# Side-chain replacements in a nanobody against bacterial L-rhamnose mutarotase

The starting design was a 120-residue nanobody (VHH) modelled against a bacterial L-rhamnose mutarotase. All structures and effects on binding described here were computed, not measured.

Target sequence: MRRYAQVIQLRPEFKDEYIRYHEKVWPGVLATIEACNIRNYSIFLHGSLLVAYLEYHGEDFEADMRRMAADPETQRWWSIMDPMQEPVAEAPAGTRWLELPEVFHFDGAPIGSDS

Starting nanobody: QLQLQESGPGLVKPSETLSLTCTVSGGSVSGLGYFWSWIRQPPGKGLEWIGHINSSGRADYNPSLKNRVTISVDTSKNQFSLKLSSVTAADTAVYYCAREILFFNLMDSRGQGTLVTVSS

This is the structural model for those sequences.
């Protein structure tokens, strides 16, 4: 399992629209995320900064990302989301979502464990 | 199954325009959710992203090249193209076309590359 954290800017004029779309993400998009071995996917908003966190449980990340990108409903979803977003200022040229380094992790005991 | 093939002149004179075409097979340039990209590698240096275009014609370019670069798509031929104007010896490189997946900035397919030499 791998953890990913990423940031991108939300164009301010699309803030309400972006939030509205994410109140009810299309079922086919959610099904594709799950089929591609992604779990615990959250997007947080601070001002215009979007912060995504997700966990990948698959064996071949590139193959799963190719499978996700091949899904027609996901393609339509991304075509709507992409114009609302733009890279953060520090992102290298060609980068949209900037990946963040993990500087701390703690699993903790399972909730409800007797041990 | 997706294949990308670069084509164009291997030699370009200084101050002229470098022009390359990428032919796509096993997929469509009209597909949503992808960007179609040009990257290059000068001799002895790392990869440099030139720019990309999507099926709606939205193009983004490396700021260092923005004044000289145009990327276009021809859906009828299932191709996309690069034009880089006013070339100098610094533009000598192996040029690659690629497909980008929007999620994770992943280039899931890349051509074999074509060497373009800028020389008089």
């Amino acid at each position: 399992m791998r953890r990913y954290a990423q940031v991108i800017q939300l164009r301010p004029e699309f803030k309400d629209e972006y939030i509205r779309y994410h109140e009810k993400v299309w079922p086919g998009v959610l099904a594709t995320i799950e089929a591609c071995n992604i779990r615990n996917y959250s997007i947080f908003l601070h001002g215009s900064l979007l912060v995504a966190y997700l966990e990948y449980h698959g064996e071949d990340f590139e193959a799963d990302m190719r499978r996700m990108a091949a899904d027609p409903e996901t393609q339509r979803w991304w075509s709507i989301m992409d114009p609302m977003q733009e890279p953060v200022a520090e992102a290298p040229a060609g980068t949209r979502w900037l990946e963040l380094p993990e500087v701390f992790h703690f699993d903790g005991a399972p909730i409800g464990s007797d041990s | 199954q997706l294949q990308l093939q670069e084509s164009g002149p291997g030699l370009v004179k200084p101050s002229e325009t470098l022009s390359l075409t990428c032919t796509v097979s096993g997929g469509s340039v009209s597909g949503l959710g992808y960007f179609w990209s040009w990257i290059r590698q000068p001799p002895g240096k790392g990869l440099e992203w030139i720019g990309h275009i999507n099926s709606s014609g939205r193009a983004d370019y490396n700021p260092s090249l923005k004044n000289r670069v145009t990327i276009s798509v021809d859906t009828s031929k299932n191709q996309f193209s690069l034009k880089l104007s006013s070339v100098t010896a610094a533009d000598t490189a192996v040029y690659y076309c690629a497909r980008e997946i929007l999620f994770f900035n992943l280039m899931d397919s890349r051509g074999q590359g074509t060497l373009v030499t800028v020389s008089s």

Numbering runs sequentially along each chain and follows no antibody scheme. In CDR3, Ile101, Leu102 and Phe103 gathered around the target's Trp78, Phe104 reached its Tyr4, Leu54 and Phe61, and Asn105 met the target loop carrying Arg96. CDR1 lay along a helical surface, with Leu32, Tyr34 and Phe35 against target Gln75, Ala69 and Asp82, respectively. Arg58 of CDR2 formed a salt bridge with that same Asp82, while framework residues Trp49 and Asn62 rested on target Ala93.

Each mutant was made from, and compared with, the best design up to that point, called the reference.

## Met107 to Leu

Replacing Met107 with Leu in CDR3 left predicted binding unchanged. The methionine had no stable contact with the target, and leucine only grazed target Arg66, so there was probably little to gain or lose. The starting design remained the reference.

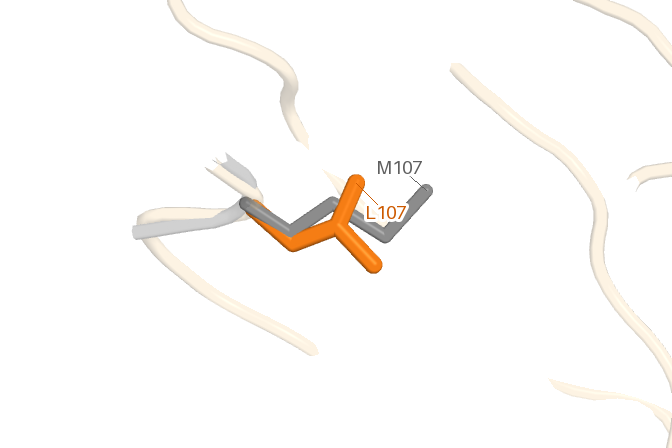
Met107 to Leu, with no target residue near enough to draw; close-ups show the old side chain in gray, the new one in orange and target residues in blue. These views use one predicted model apiece and draw its polar contacts as dashes; the text counts only contacts that most of the models share.

## Leu102 to Ile

The CDR3 mutant Leu102 to Ile ranked level with the reference and was not kept. Leucine touched target Trp78 and Asp82, whereas isoleucine, which branches closer to the backbone, retained only Asp82. Next door, Phe103 traded target Leu54 for Trp97 and Phe104 left target Tyr4 and Gln6, apparently at little net cost.

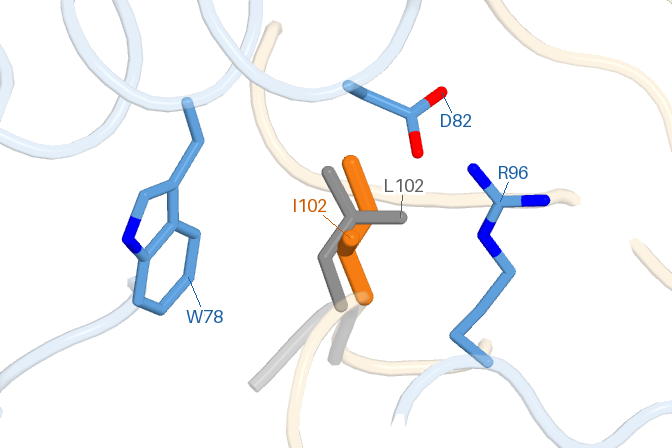
Leu102 to Ile beside target Trp78, Asp82 and Arg96.

## Asn105 to Leu

Asn105 to Leu, in CDR3, was predicted to impair binding severely and was discarded. Asparagine had rested on target Thr95 and hydrogen-bonded to the backbone of Arg96 and Trp97. The mutant could not be placed reliably, so its contacts are unknown, but a leucine side chain cannot form hydrogen bonds and plausibly left that polar backbone unsatisfied.

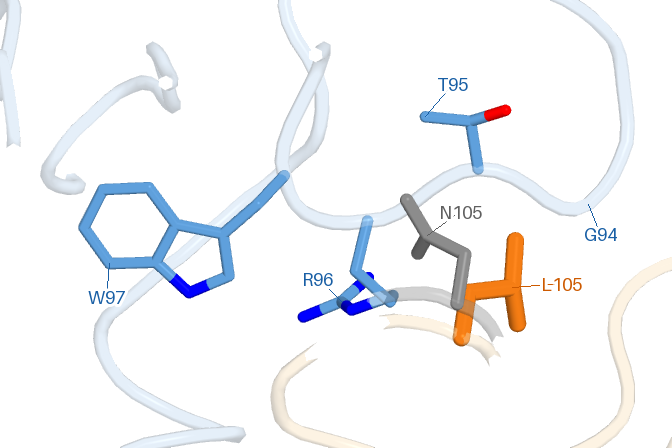
Asn105 to Leu at the target loop from Gly94 to Trp97.

## Ile101 to Tyr

Changing Ile101 to Tyr in CDR3 came out behind in the prediction. Isoleucine lay against target Arg66, Ala69 and Trp78, and tyrosine lost the tryptophan contact. A long, flat ring may fit this spot less well than a compact aliphatic group. Ile101 stayed.

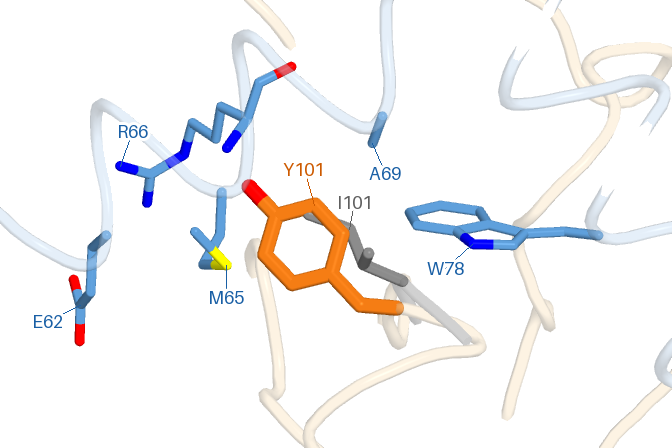
Ile101 to Tyr among target residues including Arg66, Ala69 and Trp78.

## Tyr34 to Ile

In CDR1, Tyr34 to Ile ranked worse and was dropped. Tyrosine both packed against target Ala69 and hydrogen-bonded to its backbone, while isoleucine contacted Gln75 instead. The binder's Ile101 also lost target Arg66, though Leu102 picked up Arg96. The likely cost was the loss of tyrosine's reach and hydroxyl group.

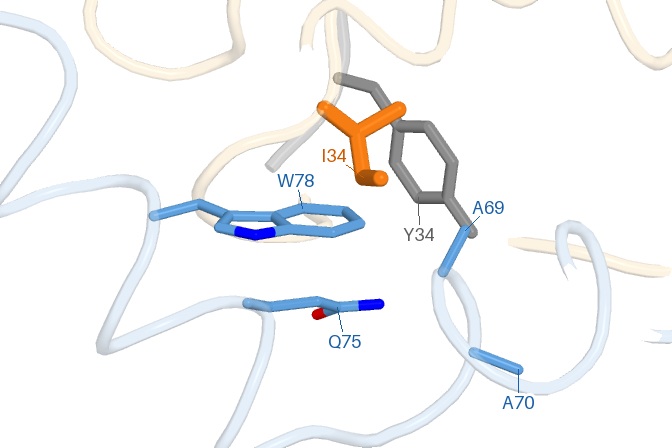
Tyr34 to Ile with target Ala69, Ala70, Gln75 and Trp78.

## Asn105 to Asp

The CDR3 replacement Asn105 to Asp was predicted to improve binding, and this mutant became the reference. Aspartate kept the contact with target Thr95 and the hydrogen bond to the Arg96 backbone, gave up the bond to Trp97, and now packed against Arg96. The binder's Phe103 also reached target Ile38.

Unlike leucine, aspartate preserves both the shape of asparagine and its ability to accept hydrogen bonds. Its negative charge may also suit the nearby arginine, although no salt bridge appeared between them.

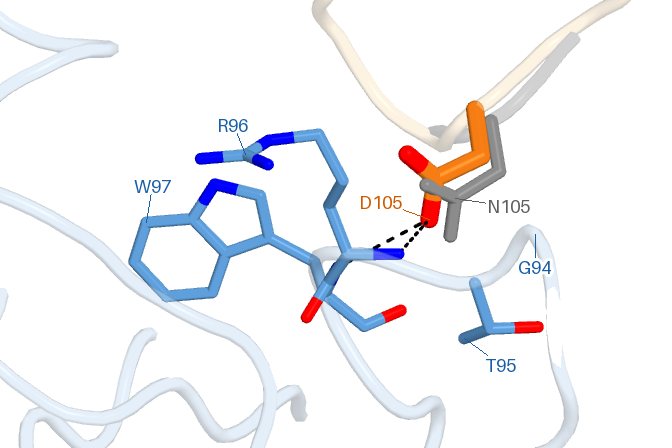
Asn105 to Asp with target Gly94, Thr95, Arg96 and Trp97.

## Asp60 to Glu

Asp60 to Glu, in CDR2, was computed to be neutral and was not adopted. Aspartate only brushed target Arg96, and the longer glutamate formed a salt bridge with it. Desolvating and ordering a flexible charged side chain may have cancelled the gain.

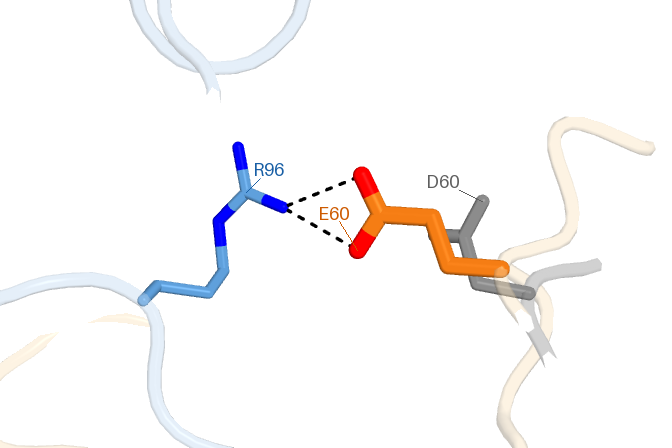
Asp60 to Glu next to target Arg96.

## Leu32 to Glu

Predicted binding was reduced by Leu32 to Glu in CDR1, so leucine was retained. Leucine lay on target Gln75, whereas glutamate sat against Ser79, and the binder's Tyr34 lost its packing on Ala69. A charged group seems to have seated CDR1 less well on this helical surface.

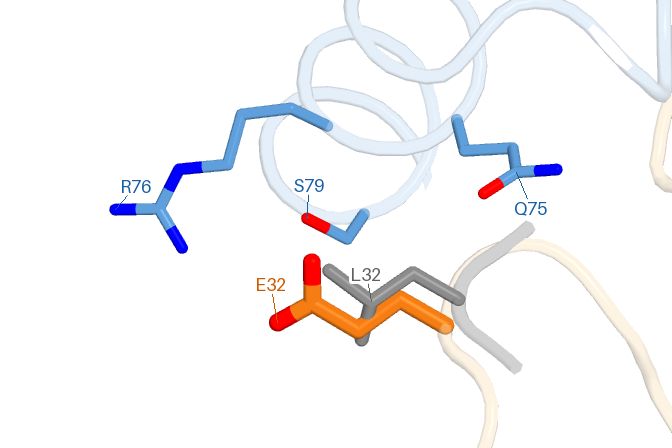
Leu32 to Glu alongside target Gln75, Arg76 and Ser79.

## Gly33 to Tyr

The CDR1 mutant Gly33 to Tyr ranked far worse and was set aside. Glycine made only glancing contact with target Gln75 and Trp78, and the mutant gave no trustworthy binding geometry. There may be no room for a ring here, or the loop may need glycine's backbone freedom.

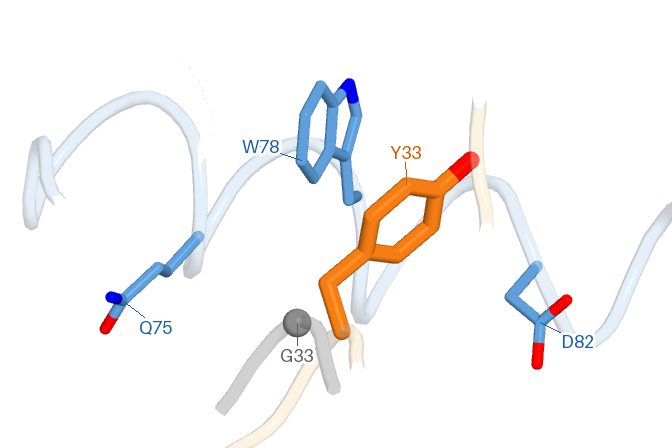
Gly33 to Tyr near target Gln75, Trp78 and Asp82.

## Phe35 to Lys

Replacing Phe35 with Lys in CDR1 was computed to be unfavorable, and the reference stood. The ring had rested on target Asp82, but lysine did not pair with that carboxylate and merely skimmed Gly94 and Arg96. The binder's Asn54 gained a hydrogen bond to Asp82, while Phe103 lost target Ile38 and Met65, and Phe104 lost Tyr4. The lost packing probably outweighed the new bond.

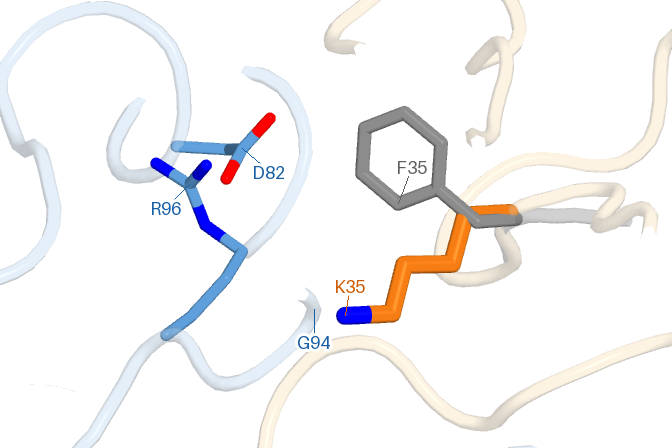
Phe35 to Lys with target Asp82, Gly94 and Arg96.

## Phe104 to Val

Phe104 to Val, in CDR3, came out about even in the prediction and was not carried forward. Phenylalanine spanned target Tyr4, Gln6, Leu54 and Phe61, while valine touched Phe61 and Met65. The binder's Phe103 and Leu106 also lost target Ile38 and Met65, respectively. The ring's broad reach was apparently dispensable.

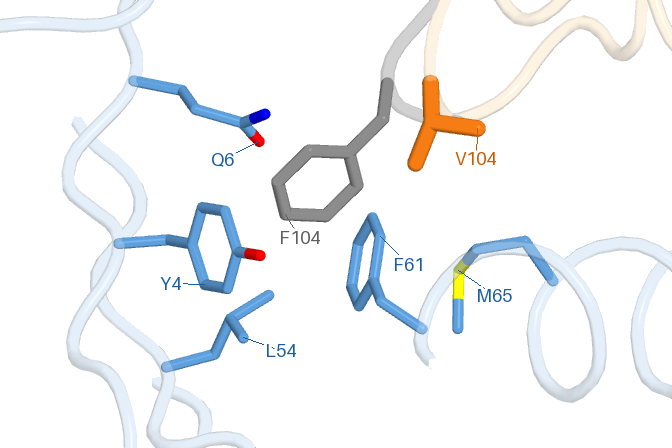
Phe104 to Val amid target Tyr4, Gln6, Leu54, Phe61 and Met65.

## Phe35 to Tyr

In CDR1, Phe35 to Tyr came out ahead in the prediction and joined Asp105 in the reference. Tyrosine preserved the packing on target Asp82 and added a hydrogen bond to it, while the binder's Asp60 gained a salt bridge with target Arg96. In contrast to lysine, tyrosine offered a donor without sacrificing the ring, which plausibly explains the gain.

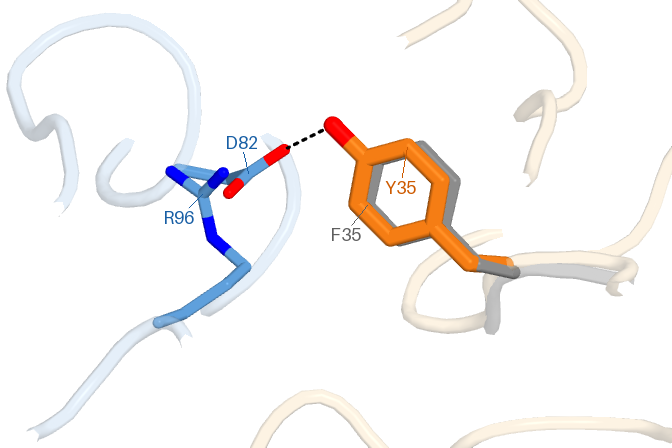
Phe35 to Tyr beside target Asp82 and Arg96.

## Tyr34 to Pro

Predicted binding was sharply reduced by Tyr34 to Pro in CDR1, and the mutant was rejected. Tyrosine had packed on target Ala69 and hydrogen-bonded to both its backbone and Gln75. Proline made no lasting contact, and the binder's Leu32 came away from Gln75 and Arg76. Like isoleucine, it removed the phenol group, and its constrained backbone may also have reshaped the loop.

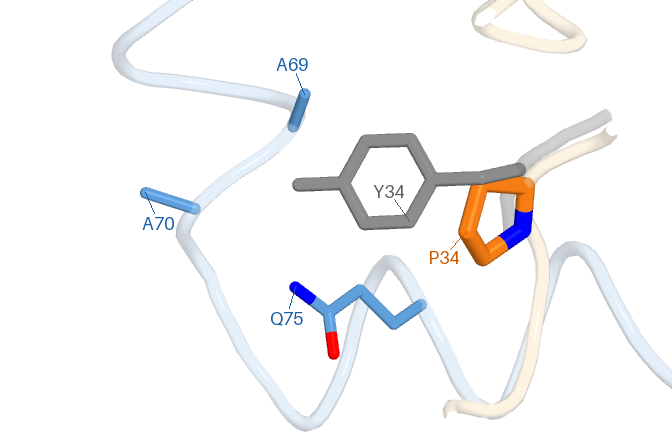
Tyr34 to Pro with target Ala69, Ala70 and Gln75.

## Phe104 to Tyr

The CDR3 replacement Phe104 to Tyr ranked about the same as the reference, so phenylalanine stayed. Tyrosine kept target Tyr4 and Phe61 and hydrogen-bonded to Glu99, but left Gln6 and Leu54. The binder also lost the Asp60 salt bridge and the contact of Leu106 with target Met65. Gains and losses seem to have balanced.

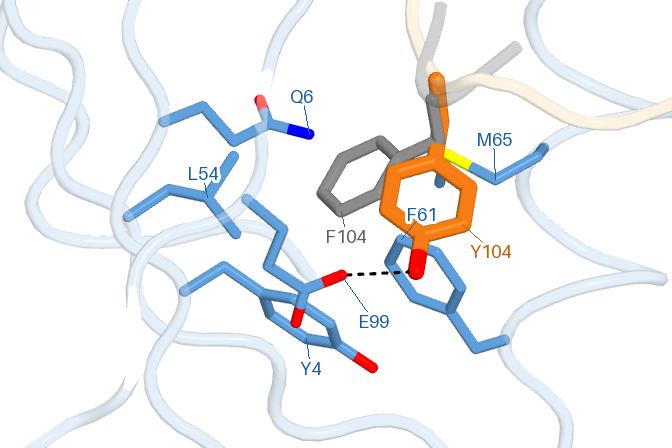
Phe104 to Tyr among target residues including Tyr4, Phe61 and Glu99.

## Gly31 to Thr

Gly31 to Thr, in CDR1, was computed to be favorable and entered the reference alongside Tyr35 and Asp105. Glycine had no persistent contact, and threonine only just reached target Gln75. Elsewhere, the binder's Arg58 was no longer close to the like-charged target Arg11. Reduced repulsion or a stiffer loop could have helped, but the contacts do not clearly explain the result.

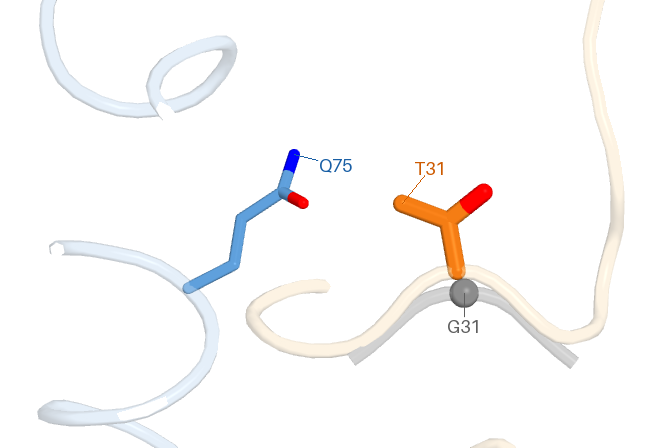
Gly31 to Thr near target Gln75.

## Phe103 to Gln

Predicted binding was unchanged by Phe103 to Gln in CDR3, which was not kept. The ring had occupied a largely hydrophobic site formed by target Ile38, Tyr41, Leu54, Met65, Met68 and Trp78. Glutamine lay against Trp78 and Trp97 and hydrogen-bonded to Tyr41 and Trp97, while the binder's Phe104 exchanged target Tyr4 for Met65. Bonds to the polar groups of these aromatic residues may have offset the lost packing.

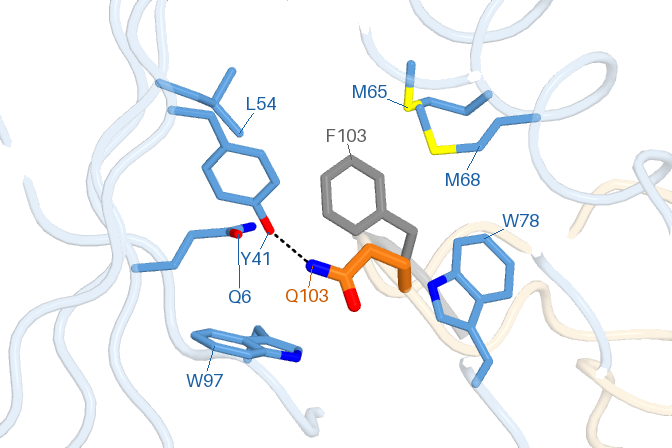
Phe103 to Gln among target residues including Tyr41, Trp78 and Trp97.

## Met107 to Leu in the updated reference

Repeated in this background, Met107 to Leu again made no appreciable difference to predicted binding. Neither side chain held a contact with the target from this CDR3 position, and methionine remained.

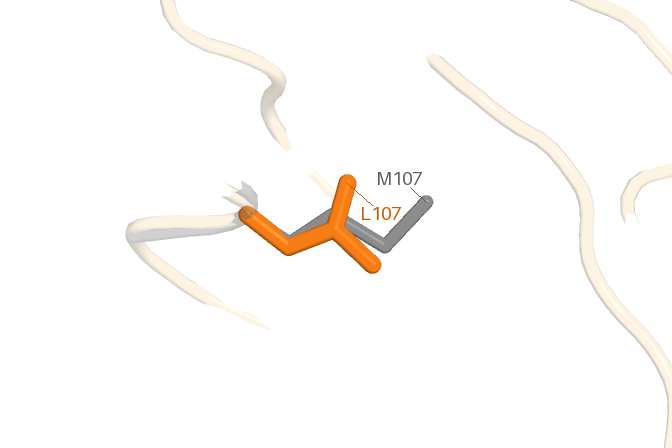
Met107 to Leu, with no target residue close enough to show.

## Phe104 to Leu

Phe104 to Leu, in CDR3, was predicted to impair binding and was dropped. The ring had touched target Tyr4, Gln6, Leu54, Phe61 and Glu99, but leucine reached only Met65. The binder's Phe103 also lost target Ile38, Tyr41 and Leu54 while gaining Trp97.

Size alone is an unlikely cause, since the smaller valine was tolerated in an earlier reference. Both valine and tyrosine kept the contact with target Phe61, so its loss may be what mattered.

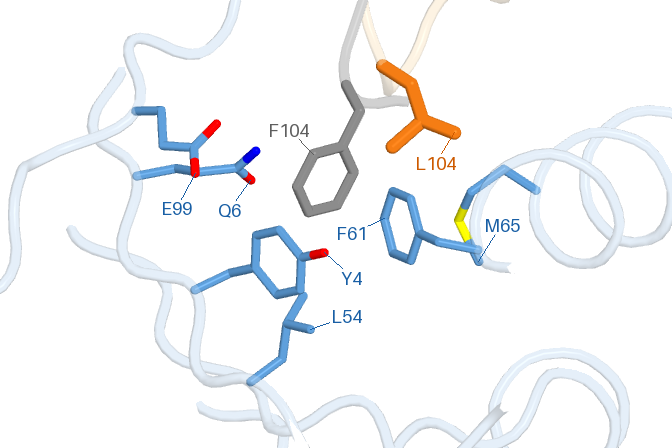
Phe104 to Leu among target residues including Leu54, Phe61 and Met65.

## Phe103 to Met

Changing Phe103 to Met in CDR3 came out level in the prediction, leaving the reference as it was. Of the ring's target partners, methionine retained only Trp78, and the binder's Phe104 gained target Met65. The contacts do not explain why so much lost packing cost so little.

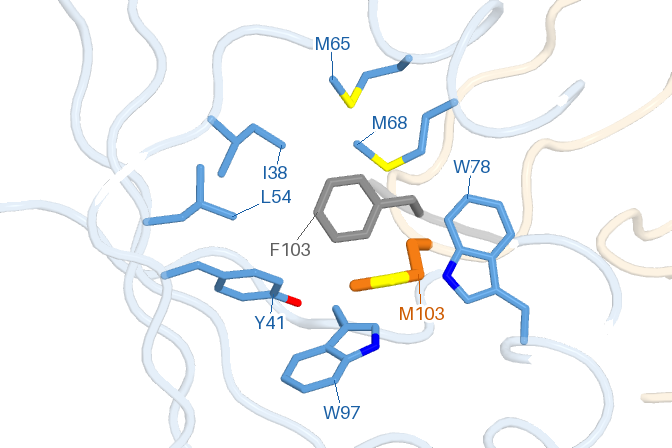
Phe103 to Met among target residues including Tyr41, Leu54 and Trp78.

## The design with Gly31 to Thr, Phe35 to Tyr and Asn105 to Asp

The best design carried these three replacements. It ranked far better than the starting nanobody, and its interface was predicted with confidence.

Final nanobody: QLQLQESGPGLVKPSETLSLTCTVSGGSVSTLGYYWSWIRQPPGKGLEWIGHINSSGRADYNPSLKNRVTISVDTSKNQFSLKLSSVTAADTAVYYCAREILFFDLMDSRGQGTLVTVSS

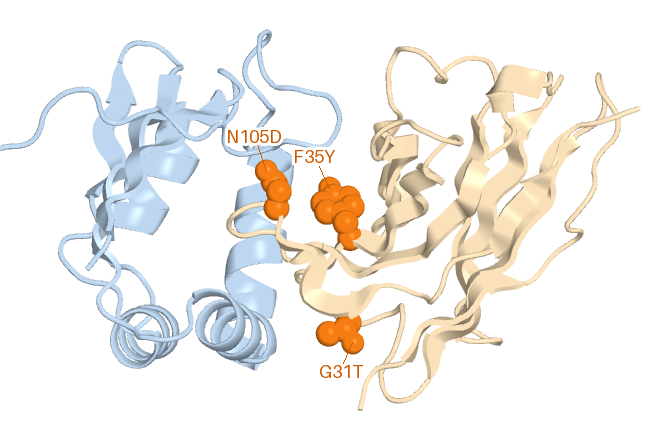
The whole final complex, with the target in pale blue, the binder in pale orange and the side chains that differ from the start as orange spheres.

Against this target, the predictions favored modest changes that preserved existing packing while improving the polar match. In the binder, that meant tyrosine at 35 to pack on and hydrogen-bond to target Asp82, and aspartate at 105 against the Arg96 loop. They also favored tyrosine at 34 for target Ala69, leucine at 32 on the Gln75 helix, isoleucine at 101 beside Trp78 and, for less clear reasons, threonine at 31.

Binder positions 102 to 104 made extensive contact but allowed some latitude. Position 102 accepted isoleucine, 103 accepted glutamine or methionine, both still touching target Trp78, and 104 accepted valine or tyrosine, both still touching target Phe61. Neither these alternatives nor the salt bridge from glutamate at 60 improved predicted binding.

The predictions disfavored glutamate at 32, isoleucine at 34, lysine at 35, tyrosine at 101 and leucine at 104. They argued most strongly against a bulky ring in place of Gly33, proline at 34 and hydrophobic leucine at 105.